Target, the transcriptional regulator CtsR from Lactobacillales: MADENISDLIEHYLKEILAENEQVKIRRSEIAGLFDVVPSQINYVINTRFTIQNGYIVESKRGGGGYIRIEKVHLLDDIDVLNSLIAAIGNKLSKRDSETIVQTLYNNELINRREVSIILAAIDKDAIDLNNSDLTDILRANIMVSILNRLRYER

Starting design, an 86-residue minibinder: QSKAERRRERRRAALKYVRSKLEEMLRILKVLEDDDDGDDDDVEEIRELIREFIKQLLKLLKQGASPVSLVGNASHFVRRARKIVQ

Predicted structure:
Amino acid sequence: MADENISDLIEHYLKEILAENEQVKIRRSEIAGLFDVVPSQINYVINTRFTIQNGYIVESKRGGGGYIRIEKVHLLDDIDVLNSLIAAIGNKLSKRDSETIVQTLYNNELINRREVSIILAAIDKDAIDLNNSDLTDILRANIMVSILNRLRYER
Amino acid sequence: QSKAERRRERRRAALKYVRSKLEEMLRILKVLEDDDDGDDDDVEEIRELIREFIKQLLKLLKQGASPVSLVGNASHFVRRARKIVQ
Repeated sequence: MADENISDLIEHYLKEILAENEQVKIRRSEIAGLFDVVPSQINYVINTRFTIQNGYIVESKRGGGGYIRIEKVHLLDDIDVLNSLIAAIGNKLSKRDSETIVQTLYNNELINRREVSIILAAIDKDAIDLNNSDLTDILRANIMVSILNRLRYER
Repeated sequence: QSKAERRRERRRAALKYVRSKLEEMLRILKVLEDDDDGDDDDVEEIRELIREFIKQLLKLLKQGASPVSLVGNASHFVRRARKIVQ
């Protein structure tokens, strides 16, 4: 009961800072001291309330001077569509489905018009040049999953 | 896990996404309908989008459309609905 009320206050505090900025860099000990809790309570709040599904990226590195960086992302719906497309791709990807994926990425503003043209050129049957439709579809699937993963993990 | 089971799992995941996006569009519609100051043209536009989404979904299912096609179609309609209310 009391720990959940404190967690809500910590969450609210961090979200108010993030509402004014795209990111915040914090020390766990500083926030723990402010709310009179142990640092593990701060870890709990960050791990449960500040997730990619809720629109946040959290970075914590040993060499970062003890800081945790929280970044507000506006691409939560984009992550949902990227994950769903990756899950929908099997071991083979047809030309039609690859065009659907590329159009979906463009419509979600994840890639621009030039990137559409480049991706379609790279996965074209003539560029792959295997003279085997099954192998072409397998390679196309592998290439597309690589592109989707790059978009999911890097901006 | 067999090849057929992997195919069914991909289809199930795609339909879960589709269902989630239809539910979002219905929530948008309910908010607009409950707003006494809301624009009646926006309400009707969302209703038409939902009808079109369902019609296209049924067409894709009848045609045996791939999981990729199902996800792309749902993404298209929910994005259009979001733009109406922004």

The binder's first and third helices initially lie against a site spanning the target's Asp77 to Glu109. There, hydrophobic residues such as Val81, Leu85, Ala88, Ile89 and Ile101 mix with acidic ones, including Asp80 and Asp97. Every structure and binding effect here comes from computation, not measurement.

## Candidate 1

The binder's Ser66, in the loop before helix 3, hydrogen-bonds to the target's Asp97. Does the replacement S66A improve recognition of the target?

Result: No, predicted recognition worsens. No reliable bound arrangement emerges, plausibly because alanine lacks the hydroxyl that engages Asp97.

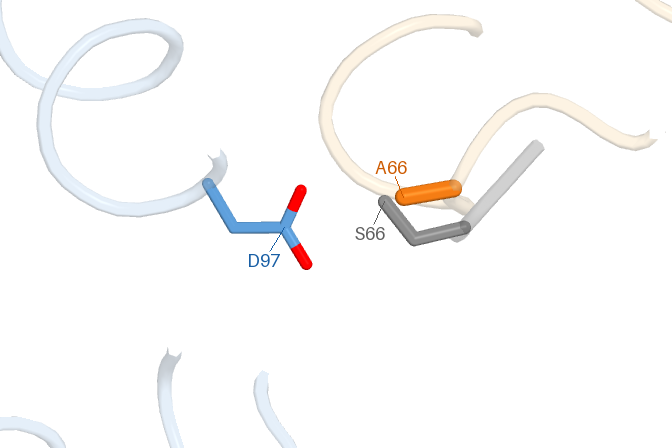
S66A beside target Asp97, with the old side chain gray, the new one orange and the target blue. These views use one predicted model apiece and draw its polar contacts as dashes; a bond that most other predictions lack is treated as absent in the text.

## Candidate 2

S66N puts an amide in place of the same hydroxyl that bonds to target Asp97. Is there any binding penalty?

Result: Yes, a predicted penalty, and the binder's placement is again uncertain. Asparagine can donate hydrogen bonds, so reach and geometry probably matter as well as polarity.

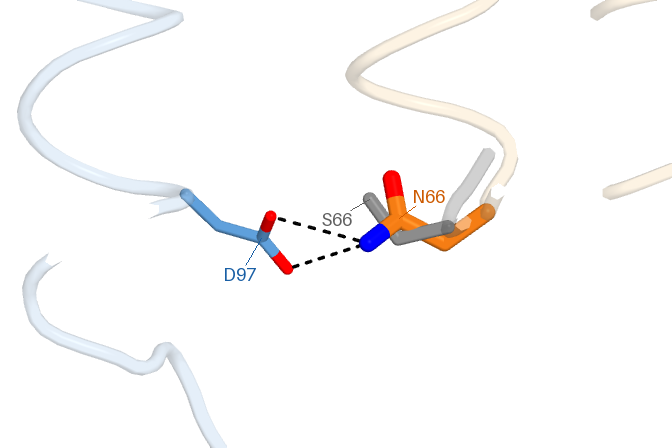
S66N beside target Asp97.

## Candidate 3

On binder helix 3, Arg82 forms a salt bridge with target Asp77. Compared with the running best, does the R82Y version bind better?

Result: Yes, predicted binding improves, and this becomes the running best. Tyr82 rests against target Ile52 and Leu75, while binder Arg79 stops packing against target Asn107. Covering hydrophobic surface seems worth more here than pairing charges.

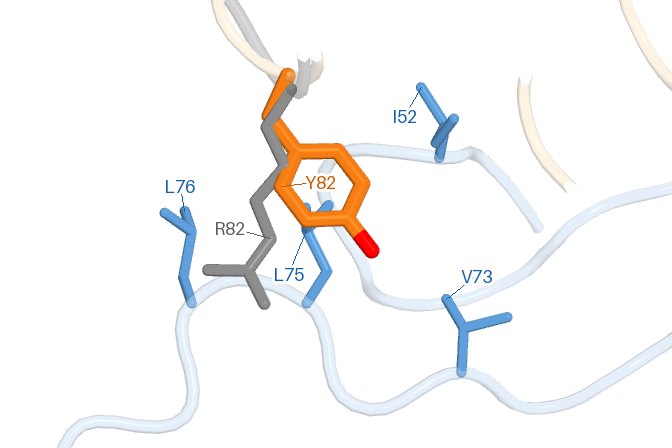
R82Y with target Ile52, Val73, Leu75 and Leu76.

## Candidate 4

Val68, on binder helix 3, nestles among target Ala88, Ile89, Asp97, Thr100 and Ile101. In the binder's loops, Asp36 has no lasting contact and Gln86 grazes target Gln53. Is binding up, down or flat after D36E, V68A and Q86N?

Result: Far down in the prediction, with no dependable bound structure. Shrinking the well-surrounded valine is the likeliest cause, though the three replacements cannot be separated.

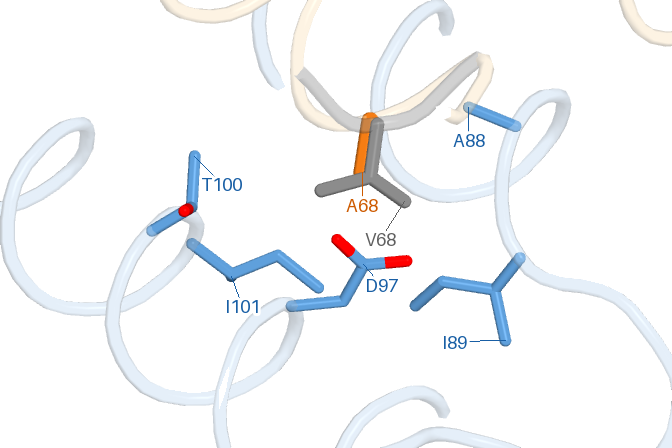
V68A, overlaid on the earlier pose, with target Ala88, Ile89, Asp97, Thr100 and Ile101.

## Candidate 5

Arg79, on binder helix 3, touches the target's Leu76 and Asn108, pairs with Glu109 and hydrogen-bonds to the Asn107 backbone. Imagine a version differing only by R79F: how would its affinity compare?

Result: Predicted affinity is lower. Phe79 lies against target Asn107, Asn108 and Glu109, and binder Ser75 and His76 gain contacts. These apparently do not make up for losing the polar bonds and the contact with target Leu76.

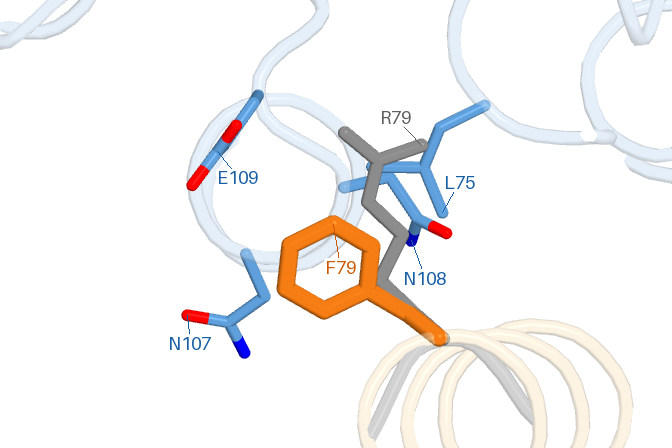
R79F with target Leu75, Asn107, Asn108 and Glu109.

## Candidate 6

S66T adds a methyl group to the binder serine that bonds to target Asp97. Does it improve recognition?

Result: No, predicted recognition is essentially unaffected, and serine stays. Thr66 keeps the bond and also packs against Asp97, while binder Tyr82 leaves target Ile52. Set beside alanine and asparagine, this suggests the hydroxyl is what counts.

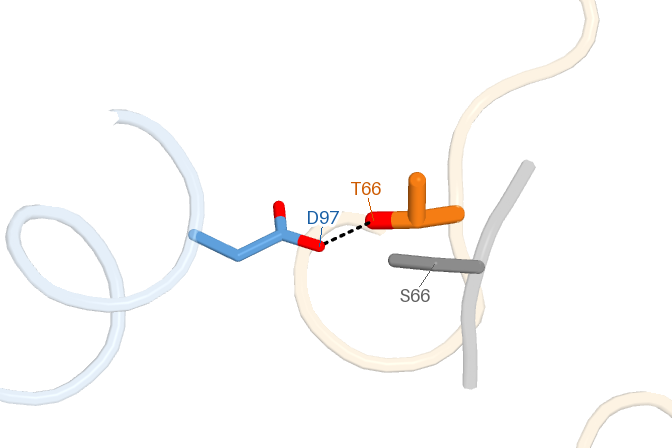
S66T beside target Asp97.

## Candidate 7

Binder Ser20, on helix 1, has no stable contact, Ser66 bonds to target Asp97, and binder Ser75, on helix 3, bonds to target Asn108. Any penalty from S20R, S66T and S75A together?

Result: None; it is a predicted bonus, and all three join the running best. Arg20 forms a salt bridge with target Asp80, Thr66 keeps its bond, and Ala75 skims target Val81, Thr104 and Asn108. Binder Ile28 and Tyr82 also reach target Leu75 and Leu76, respectively. The new charge pair may help, but this candidate does not isolate it.

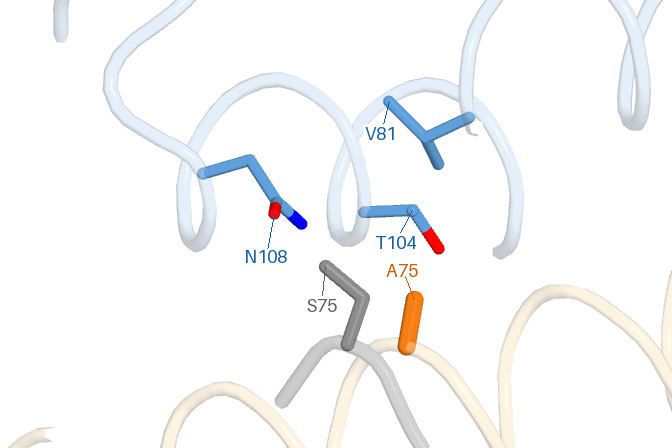
S75A with target Val81, Thr104 and Asn108.

## Candidate 8

R20M removes the binder charge that now pairs with target Asp80. Does this version bind better than the running best?

Result: No, predicted binding declines sharply. Met20 finds no lasting partner, and binder Tyr17 and Val31 lose touch with target Val81 and Glu59, respectively. Methionine is also long and flexible, so the missing charge is the probable cause.

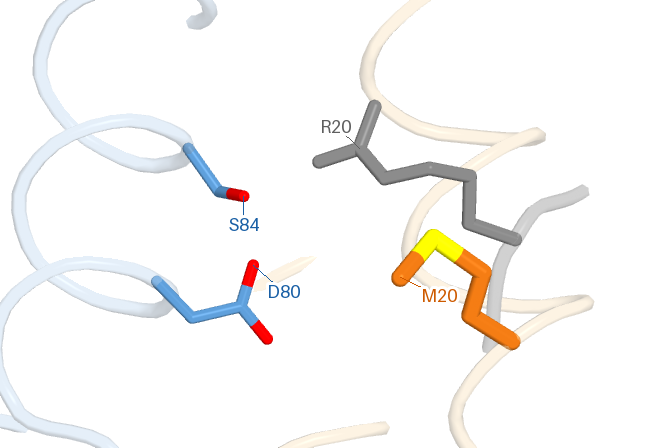
R20M with target Asp80 and Ser84.

## Candidate 9

Glu24, on binder helix 1, leans on target His74. Up, down or flat: where does binding go after E24Y?

Result: Flat, as computed, so glutamate stays. Tyr24 meets target Val73 and Leu75 instead, while binder Val31 leaves target Glu59, apparently an even trade.

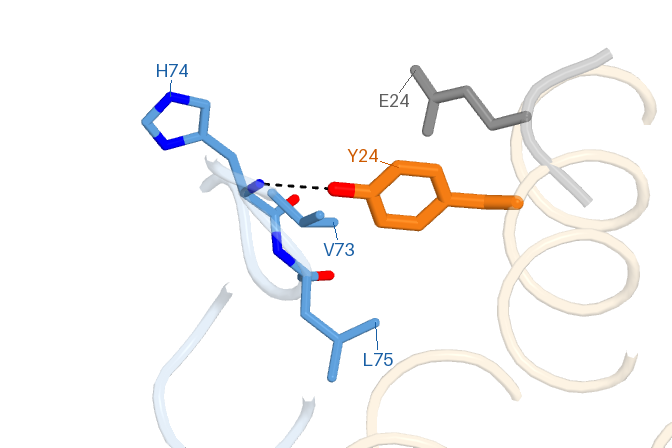
E24Y with target Val73, His74 and Leu75.

## Candidate 10

Val31, on binder helix 1, sits against Ile57 and Glu59 of a target strand. How would affinity compare if V31R were the only change?

Result: Expected affinity is lower. Arg31 holds no steady contact, even with the acidic Glu59. A compact side chain probably fits this strand better than a long, charged one.

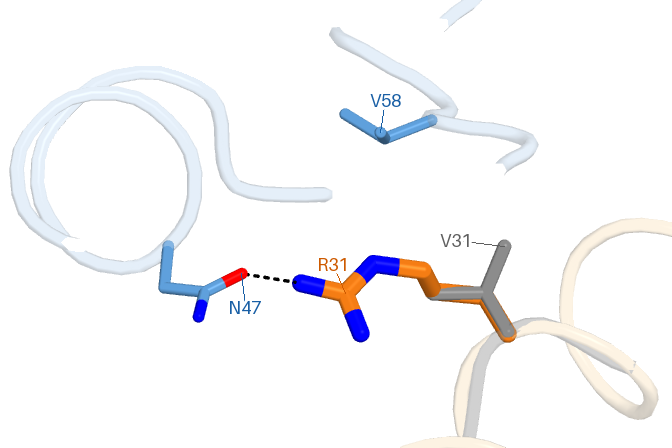
V31R with target Asn47 and Val58.

## Candidate 11

Binder Glu24 touches target His74, and binder Val31 touches target Ile57 and Glu59. Binder Arg79 bonds to the target's Glu109 and Asn107 backbone. Do E24R, V31A and R79H together improve recognition?

Result: No, modelled recognition is about the same, and none is kept. Arg24 and Ala31 only brush the target, while His79 retains the backbone bond. Binder Lys21 and Lys83 gain salt bridges to target Asp77 and Glu109, respectively, perhaps offsetting the lost packing.

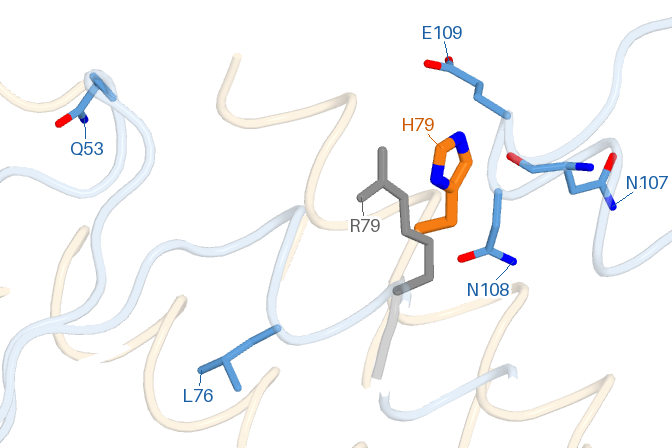
R79H with target Gln53, Leu76, Asn107, Asn108 and Glu109.

## Candidate 12

Lys21, on binder helix 1, forms a salt bridge with target Asp80. Does K21R carry any binding penalty?

Result: Yes, a penalty is predicted. Arg21 keeps the salt bridge, and binder Val31 exchanges target Glu59 for Ile52. The contacts do not clearly explain the decline.

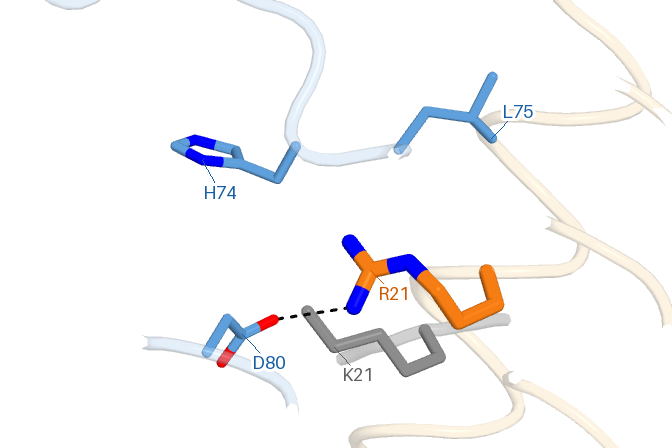
K21R with target His74, Leu75 and Asp80.

## Candidate 13

Binder Tyr82 now lies against target Ile52, Gln53 and Leu76. Does the Y82L version improve on the running best?

Result: No, predicted binding is on a par, and tyrosine stays. Leu82 contacts target Leu75 and Leu76, suggesting that hydrophobic bulk can serve without an aromatic ring.

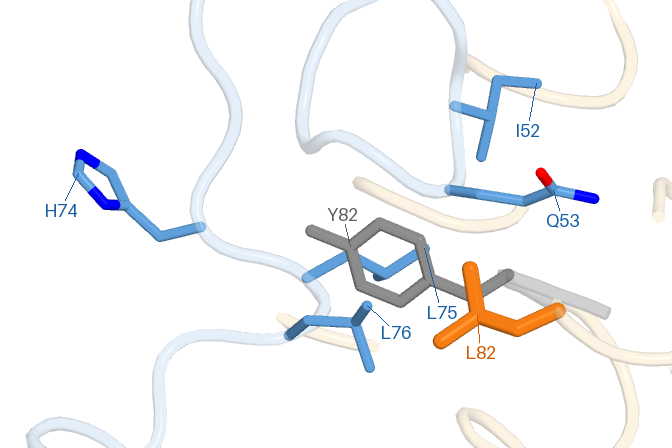
Y82L with target Ile52, Gln53, His74, Leu75 and Leu76.

## Candidate 14

Y82R restores the binder's original arginine where tyrosine meets target Ile52, Gln53 and Leu76. Is binding up, down or flat?

Result: Down, by a large predicted margin. Arg82 returns to target Asp77, and binder Val31 loses target Ile57 and Glu59. Hydrophobic packing at position 82 may therefore help seat helix 1 too.

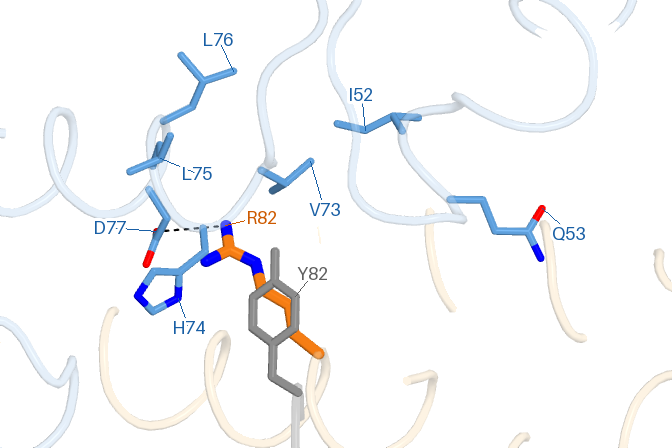
Y82R with target Ile52, Gln53 and Val73 through Asp77.

## Candidate 15

Tyr17, on binder helix 1, covers target Asp80, Val81 and Ser84. Picture the running best with only Y17H changed: how does its affinity compare?

Result: Computed affinity is much lower. His17 hydrogen-bonds to Ser84 but gives up Asp80 and Val81. Binder Val31 also leaves the target strand, although binder Arg27 and Val85 gain contacts. The smaller, more polar ring probably covers this surface poorly.

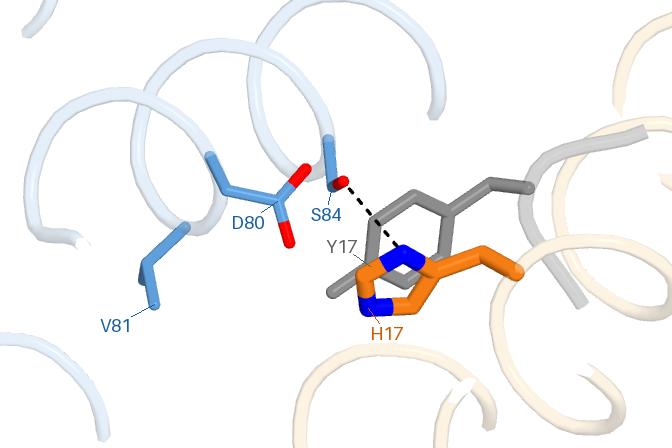
Y17H with target Asp80, Val81 and Ser84.

## Candidate 16

Binder Tyr17 covers target Asp80, Val81 and Ser84, and Arg27, on the same binder helix, pairs with target Glu22 and Glu71. Val71, on binder helix 3, touches target Ser84 and Leu85. Do Y17F, R27S and V71Q confer better recognition?

Result: No, predicted recognition worsens greatly, and the binder cannot be placed reliably. A polar glutamine facing Leu85, the lost arginine charge or the missing tyrosine hydroxyl could each contribute.

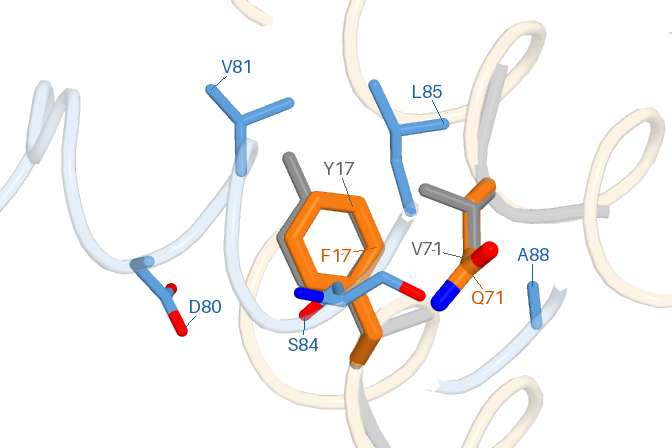
Y17F and V71Q, overlaid on the earlier pose, with target Asp80, Val81, Ser84, Leu85 and Ala88.

## Candidate 17

Gly72, on binder helix 3, makes only glancing contact with target Thr100 and Thr104. Any penalty from G72A?

Result: None predicted, and no bonus either, so glycine stays. Ala72 touches both threonines just as lightly, so its methyl seems to add little. Binder Ser69 loses its bond to target Asp97, and binder Val31 its contact with target Glu59, without evident cost.

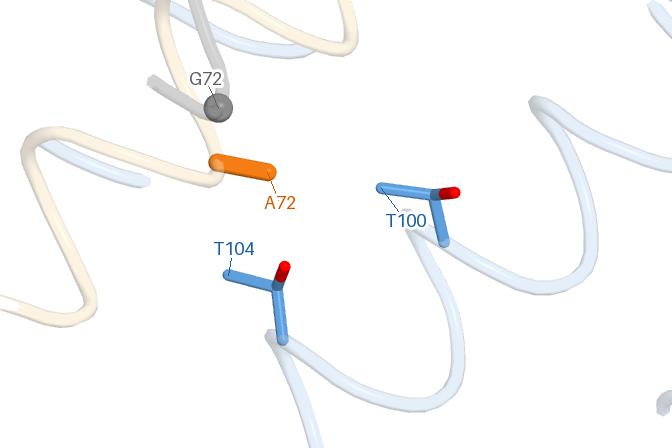
G72A with target Thr100 and Thr104.

## Candidate 18

Binder Arg79 pairs with the target's Glu109 and bonds to its Asn107 backbone. Set against the running best, does the R79L version bind better?

Result: Yes, predicted binding improves, and the replacement is kept. Leu79 packs against target Leu76 and Asn107, and binder Lys21 gains a bond to the target's Leu75 backbone. Reaching Leu76, which neither phenylalanine nor histidine does here, may be what repays the lost polar bonds.

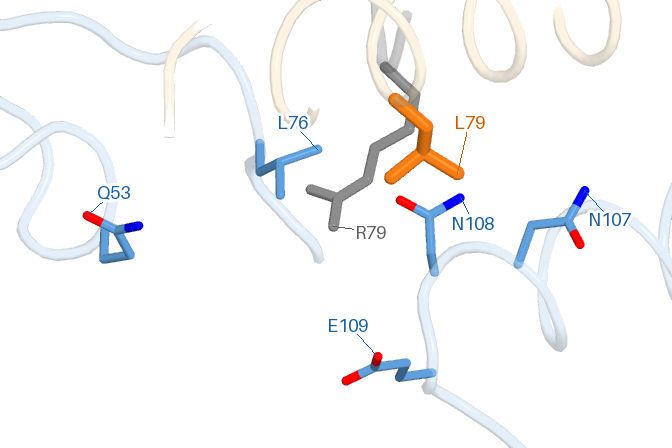
R79L with target Gln53, Leu76, Asn107, Asn108 and Glu109.

## What the target asks of a binder

The overall best design carries S20R, S66T, S75A, R79L and R82Y. Its interface is confidently modelled, and it is predicted to bind far better than the starting design.

Final design: QSKAERRRERRRAALKYVRRKLEEMLRILKVLEDDDDGDDDDVEEIRELIREFIKQLLKLLKQGATPVSLVGNAAHFVLRAYKIVQ

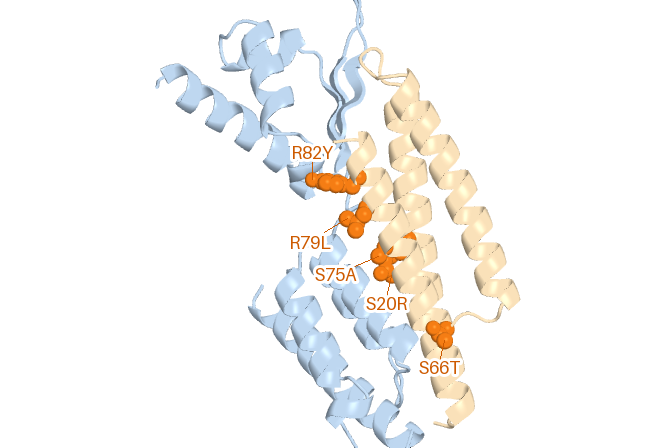
The final complex, with the target pale blue, the binder pale orange and side chains that differ from the start as orange spheres.

On binder helix 3, the predictions favor hydrophobic packing: leucine at 79 and tyrosine or leucine at 82, beside the target's Leu75 and Leu76. Both positions do better this way than with arginine salt bridges. Binder Val68 and Val71 look worth preserving, though they are only changed alongside other residues. Just before this helix, position 66 favors serine or threonine, whose hydroxyl can engage target Asp97.

On binder helix 1, the predictions favor the broad ring of Tyr17, the positive charges of Arg20 and Lys21 facing target Asp80, and a compact residue at 31. Positions 24 and 72 tolerate the replacements tried.

The predictions argue against removing the hydroxyl at 66 or the charge at 20, and against histidine at 17, phenylalanine at 79, or arginine at 21, 31 or 82.